Biochemist: The starting design is an antibody Fv with these chains: VH: QVQLVQSGAEVKKPGSSVKVSCKASGYTFTDYIISWVRQAPGQGLEYLGYIRPETGATNYNEKFKGRVTITADKSTSTAYMELSSLRSEDTAVYYCARIPLDNLYEEEPLVWGQGTMVTVSS VL: DVVMTQSPLSLPVTLGQPASISCRSSQSLKAYHGDIYLNWFQQRPGQSPRRLIYKVSNRDSGVPDRFSGSGSGTDFTLKISRVEAEDVGVYYCMQALVLPRTFGQGTKLEIK

Its target is an Activator of Hsp90 ATPase homologue 1/2-like C-terminal domain-containing protein from Bacteroidota: MDFKKTINVKTSNEKVFKAITTDVNKWWGNVDNKMANKIGSEFSVFFEENTEWRFVISELREFSHVTWKCIYANHSFSGLKGIKEEWLNSEIIFVCKVQKDNMVQLSFTHKGLTPDLNCYEICNAGWTHFIVNSLKQYLETGTGIPNLVNTKN

How does the antibody sit?

Structural biologist: The structures are models, so every effect on binding is a prediction. Numbering is sequential along each chain, and antibody residues are labelled heavy or light.

Light Tyr32, Leu97 and Val98 gather around target Phe77, while light Gln27 hydrogen-bonds to the backbone of target Ser78 and Gly79. Light His33 lies against target Ala125, His129 and Phe130. Target Glu121, on a helix, forms a salt bridge with light Arg101 and touches light Leu99 and heavy Leu104. Heavy Arg52 rests on target Pro115 and Tyr120, and heavy Asp102 pairs with target Lys5. That is our first baseline.

Biochemist: Take heavy Asn103 to Tyr, heavy Leu104 to Tyr and light Arg101 to Tyr together. The asparagine grazes target Thr128, and the other two meet target Glu121. Keep, cut, or indifferent?

Structural biologist: Cut; predicted binding is far worse. No reliable pose emerges. Added bulk and a lost salt bridge could both contribute, but their effects can't be separated.

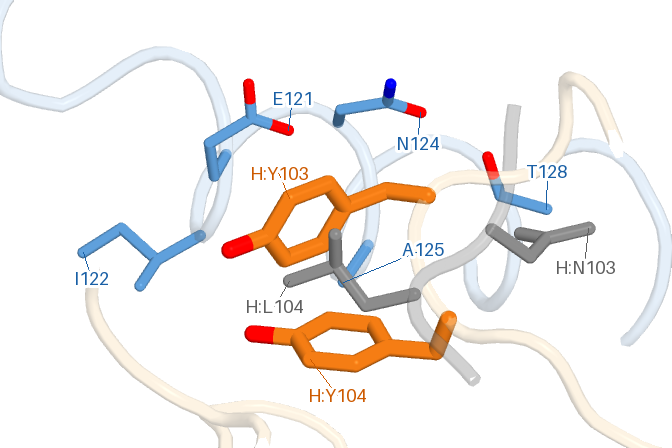
Heavy Asn103 to Tyr and Leu104 to Tyr near target Glu121 and Thr128, with old side chains gray, new ones orange and target residues blue. The close-ups each come from a single predicted structure, whose polar contacts are dashed; the description keeps to bonds found in a majority of the models.

Biochemist: Heavy Ile33 has no lasting target contact, heavy Asp102 pairs with target Lys5, and heavy Leu104 touches target Glu121. Does changing them to Met, Ser and Phe, respectively, outperform the baseline?

Structural biologist: No, it's predicted to underperform. The methionine stays out of contact, the phenylalanine still meets target Glu121, and the serine only brushes target Asn124. Heavy Arg52 also leaves target Tyr120. Giving up a salt bridge for so little may be part of the cost.

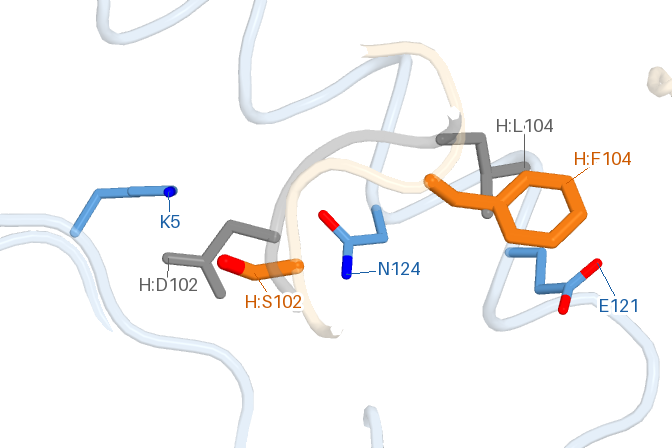
Heavy Asp102 to Ser and Leu104 to Phe, with target Lys5, Glu121 and Asn124.

Biochemist: Assume light Leu97, which lies against target Phe77 and Ile122, goes to Tyr. Is binding predicted to drop?

Structural biologist: Yes, sharply, and the antibody's placement becomes uncertain. Leucine probably fits this hydrophobic patch in a way that a larger ring with a polar tip cannot.

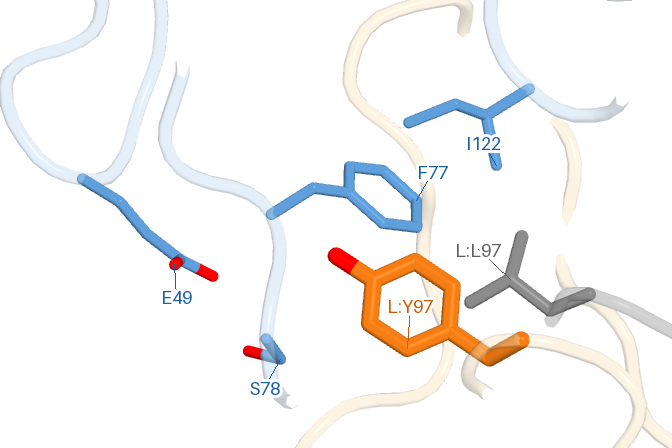
Light Leu97 to Tyr beside target Phe77, Ser78 and Ile122.

Biochemist: Light Leu99 touches target Glu121. I'm worried light Leu99 to Pro might wreck binding. Should I be?

Structural biologist: No, predicted binding is about the same, and the baseline stays. The proline settles against target Leu80, while light Tyr32 gains contact with target Thr51 and loses its hydrogen bond to target His75. Those changes may roughly cancel.

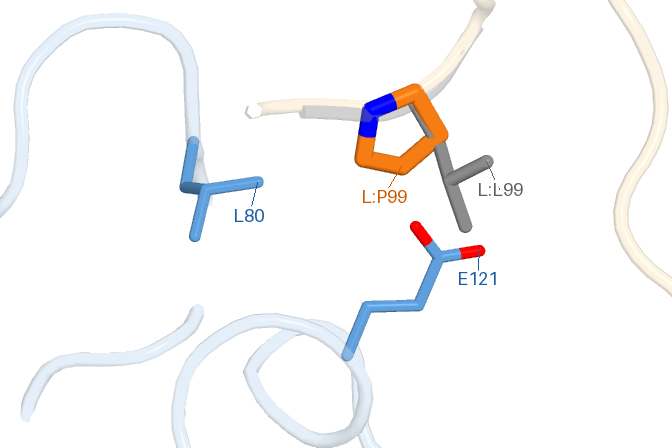
Light Leu99 to Pro, with target Leu80 and Glu121.

Biochemist: Heavy Ala57 only just reaches target Pro115. Give me a call on heavy Ala57 to Val.

Structural biologist: Keep; predicted binding improves, making this the baseline. Valine now sits against target Pro115, and its extra methyl groups plausibly fill a gap beside that nonpolar ring.

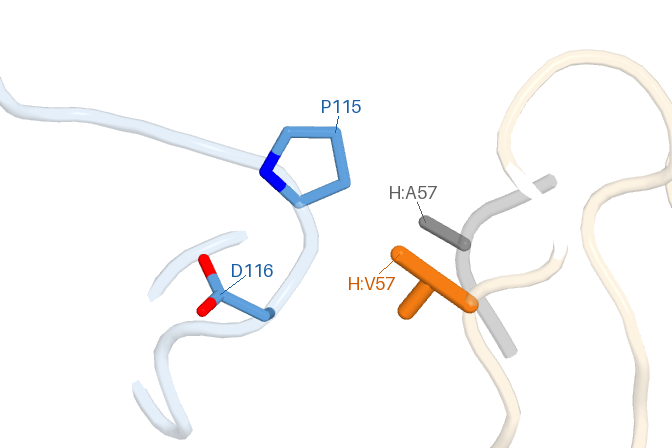
Heavy Ala57 to Val beside target Pro115 and Asp116.

Biochemist: Is it correct that light Arg101 to Gly, at the salt bridge with target Glu121, outperforms this baseline?

Structural biologist: No, it's predicted to underperform badly. There is no dependable pose, but glycine offers neither the charge nor the reach to pair with glutamate, and it may loosen the loop.

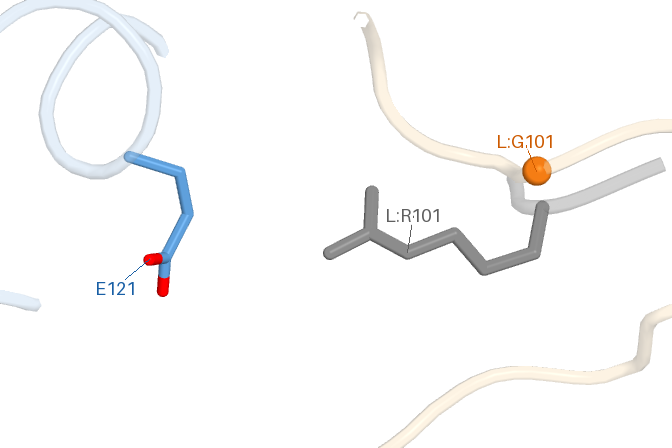
Light Arg101 to Gly, with target Glu121.

Biochemist: Suppose light Arg101, the partner of target Glu121, goes to Ser instead. Should binding drop?

Structural biologist: Yes, a large drop is predicted, again without a settled pose. Serine is less flexible than glycine, so the missing charged side chain seems a likelier cause than a loose loop.

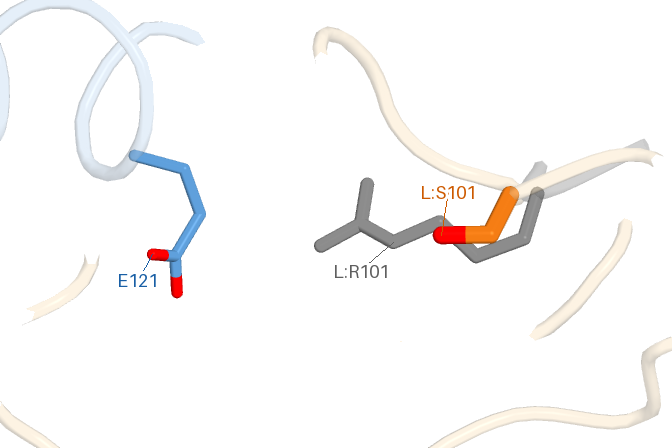
Light Arg101 to Ser, with target Glu121.

Biochemist: Now combine heavy Asn103 to Tyr, light Ala96 to Ser and light Arg101 to Tyr. The asparagine skims target Thr128, the alanine has no regular contact, and the arginine pairs with target Glu121. Should I worry?

Structural biologist: Yes, binding is predicted to worsen greatly. Heavy Tyr103 does lie along target Ala125, Thr128 and His129 and hydrogen-bond to target Asn133, and heavy Tyr50 and Arg52 take up target Glu121. But neither new light residue engages, and contacts with target Pro115, Thr51 and Phe130 are lost elsewhere. The gains apparently don't cover the losses.

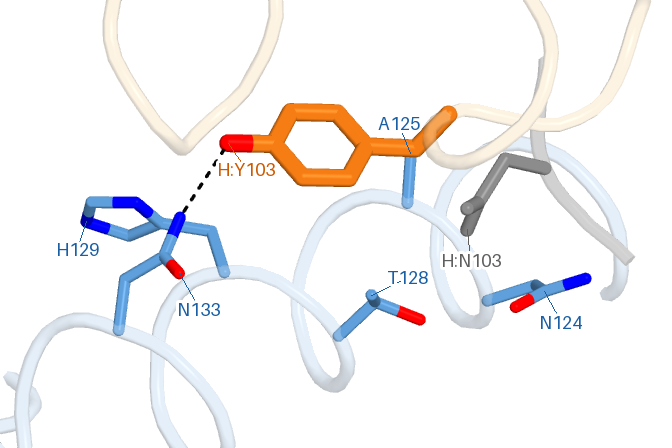
Heavy Asn103 to Tyr near target Ala125, Thr128, His129 and Asn133.

Biochemist: What's your call on heavy Asn103 to Ser, light Tyr32 to Gly and light Arg101 to Leu? The asparagine grazes target Thr128, and the arginine bridges to target Glu121. The tyrosine contacts target Phe47 and Phe77 and hydrogen-bonds to target Thr51, His75 and, through its backbone, Asn147.

Structural biologist: Cut; modelled binding is much worse, with no trustworthy pose. Removing such a well-connected ring probably hurts, though the salt bridge goes at the same time.

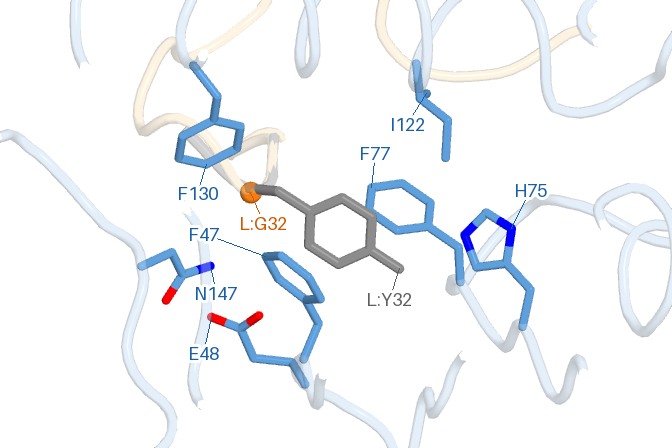
Light Tyr32 to Gly, laid onto the earlier design's pose, with target Phe47, His75 and Phe77.

Biochemist: Consider light Tyr32 to Ile, Val98 to His and Leu99 to Tyr. The tyrosine has those same partners, the valine meets target Gly79 and Leu80, and the leucine meets target Glu121. Does this variant beat the baseline?

Structural biologist: No, it's predicted to fall far short, and it can't be placed reliably. Light Arg101 is still present, which suggests that disturbing the light chain's hydrophobic contacts is costly in itself.

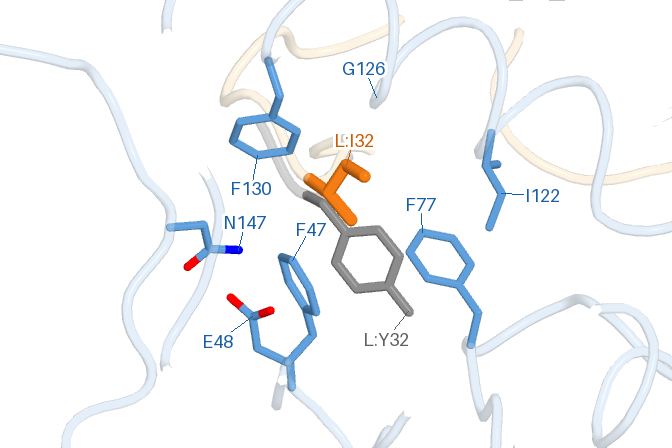
Light Tyr32 to Ile, laid onto the earlier design's pose, with target Phe47, Phe77 and Phe130.

Biochemist: Assume light Arg101 to Leu alone, opposite target Glu121. Is a drop predicted?

Structural biologist: Yes, a steep one, with no clear pose. Hydrophobic bulk seems no substitute for a positive charge facing that carboxylate.

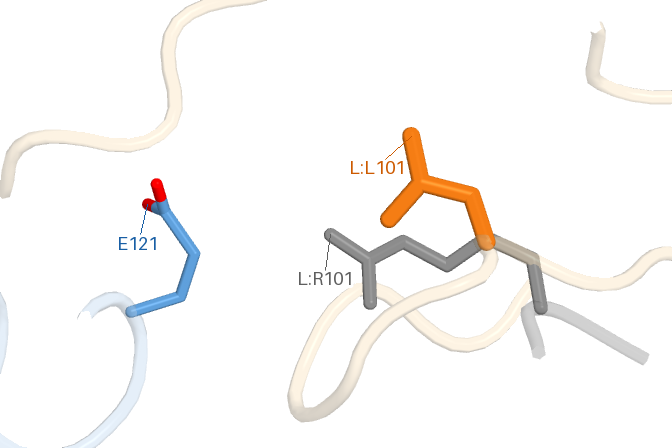
Light Arg101 to Leu, with target Glu121.

Biochemist: What about heavy Leu104 to Tyr, light Leu99 to Pro and light Arg101 to Tyr? All three originals contact target Glu121, and heavy Leu104 also reaches target Ala125. Should I fear for binding?

Structural biologist: No, it's predicted to stay about level, so the baseline stands. Heavy Tyr104 makes no stable contact, light Pro99 brushes target Gly79 and Leu80, and light Tyr101 skims target Glu121. That glutamate gains a hydrogen bond from heavy Tyr50 and a salt bridge from heavy Arg52, which may compensate. Yet the variant containing light Ser96 has both and fares far worse, so they aren't the whole explanation.

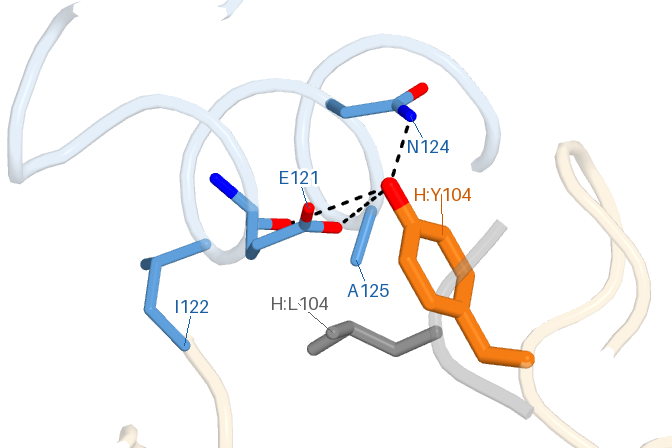
Heavy Leu104 to Tyr near target Glu121 and Ala125.

Biochemist: Heavy Thr55 has no consistent partner on the target. Heavy Thr55 to Glu: keep, cut, or indifferent?

Structural biologist: Keep; computed binding improves, and it joins heavy Val57 in the baseline. The longer side chain reaches target Met1. Reach or charge may help, though a contact at a chain end is thin evidence.

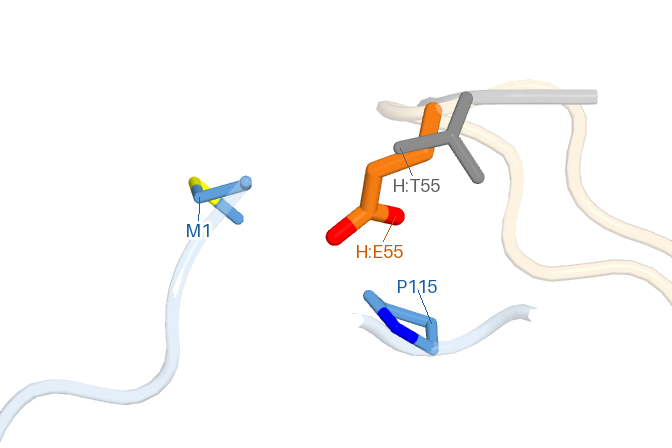
Heavy Thr55 to Glu, with target Met1 and Pro115.

Biochemist: In this baseline, heavy Asn103 grazes target Asn124, heavy Leu104 has no firm contact, and light Leu99 touches target Glu121. Does changing them to Ile, Met and Pro, respectively, outperform it?

Structural biologist: Yes, it's predicted to bind better, and all three carry forward. Heavy Ile103 meets target Ala125, and heavy Met104 lies across target Ala125, Thr128 and His129. Heavy Tyr50 gains a hydrogen bond to target Glu121, though light Tyr32 loses those to target Thr51 and Ser76. Nonpolar side chains plausibly suit this helix face, but no single substitution can take the credit.

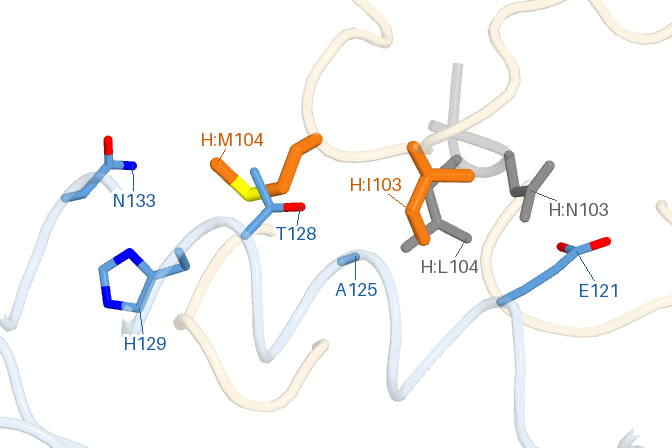
Heavy Asn103 to Ile and Leu104 to Met, with the old binder laid onto the new pose, near target Ala125, Thr128 and His129.

Biochemist: Heavy Glu55 now rests on target Pro115. With heavy Glu55 to Met, is binding expected to drop?

Structural biologist: Yes, it's predicted to drop, so glutamate stays. Methionine reaches target Met1, while heavy Leu101 and Asp102 lose hydrogen bonds to target Asn124 and Thr128. Touching the chain end is apparently not enough, and the carboxylate may matter.

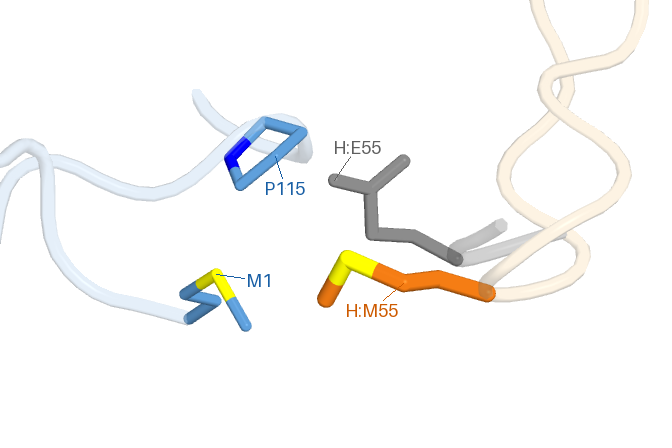
Heavy Glu55 to Met, with target Met1 and Pro115.

Biochemist: Heavy Arg52 leans on target Tyr120. Should heavy Arg52 to Gln worry me?

Structural biologist: Yes, predicted binding is far worse. Glutamine finds no lasting partner, heavy Glu55 leaves target Pro115, and heavy Leu101 and Asp102 lose contacts with target Asn124. Arginine's length and charge may help seat both loops.

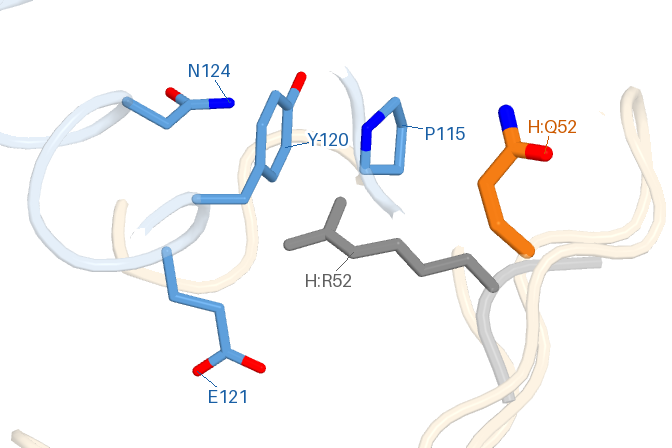
Heavy Arg52 to Gln near target Pro115, Tyr120 and Asn124.

Biochemist: Give me a call on heavy Tyr50 to Ala, heavy Arg52 to Tyr and light Val98 to Met. The tyrosine hydrogen-bonds to target Glu121, the arginine contacts target Tyr120, and the valine meets target Phe77 and Leu80.

Structural biologist: Cut; predicted binding worsens greatly. Heavy Tyr52 contacts target Pro115 and Tyr120, and light Met98 contacts target Phe77, Ser78 and Leu80. But heavy Ala50 no longer holds target Glu121, and heavy CDR3 loses contacts with target Asn124 and Ala125. A poorer fit along the helix is plausible, though the blame can't be assigned to one substitution.

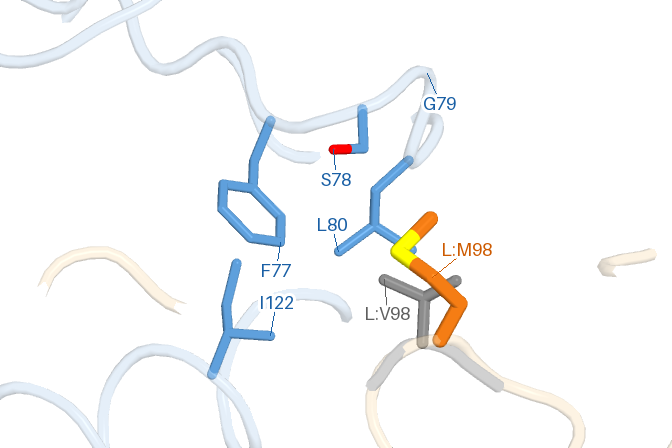
Light Val98 to Met beside target Phe77, Ser78 and Leu80.

Biochemist: Which design comes out best overall?

Structural biologist: The one with heavy Thr55 to Glu, Ala57 to Val, Asn103 to Ile and Leu104 to Met, plus light Leu99 to Pro. It is predicted to bind far better than the start, with a confidently modelled interface. Its sequence is: VH: QVQLVQSGAEVKKPGSSVKVSCKASGYTFTDYIISWVRQAPGQGLEYLGYIRPEEGVTNYNEKFKGRVTITADKSTSTAYMELSSLRSEDTAVYYCARIPLDIMYEEEPLVWGQGTMVTVSS VL: DVVMTQSPLSLPVTLGQPASISCRSSQSLKAYHGDIYLNWFQQRPGQSPRRLIYKVSNRDSGVPDRFSGSGSGTDFTLKISRVEAEDVGVYYCMQALVPPRTFGQGTKLEIK

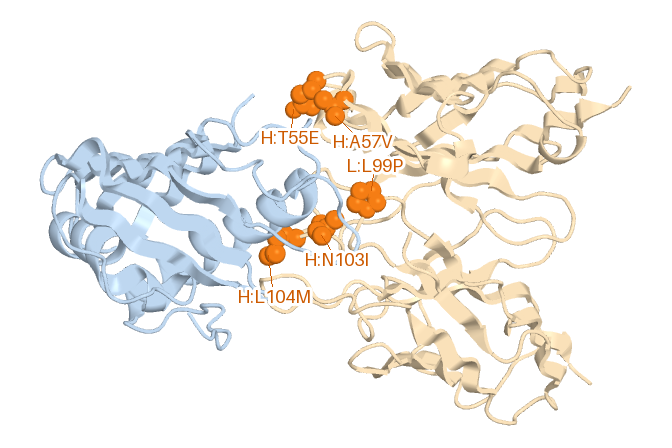
The whole final complex, with the target pale blue, the binder pale orange and side chains that differ from the start as orange spheres.

Biochemist: So what does this target want from a binder?

Structural biologist: Around target Phe77, the predictions favor aromatic light Tyr32 and compact, nonpolar light Leu97 and Val98. Near target Tyr120 and Glu121, they favor long, positive side chains at heavy Arg52 and light Arg101, with heavy Tyr50 supplying a hydrogen bond. Beside target Pro115, they prefer small, branched heavy Val57 and acidic heavy Glu55. Along target Ala125 to His129, they favor nonpolar heavy Ile103 and Met104, at least in company with light Pro99.

They argue against tyrosine at light position 97, glutamine at heavy 52 and methionine at heavy 55. Variants that remove the ring of light Tyr32 or heavy Tyr50 also fare poorly, though each carries other substitutions. And they favor leaving light Arg101 alone: every single replacement tried is far worse, and only one combination tolerates its loss.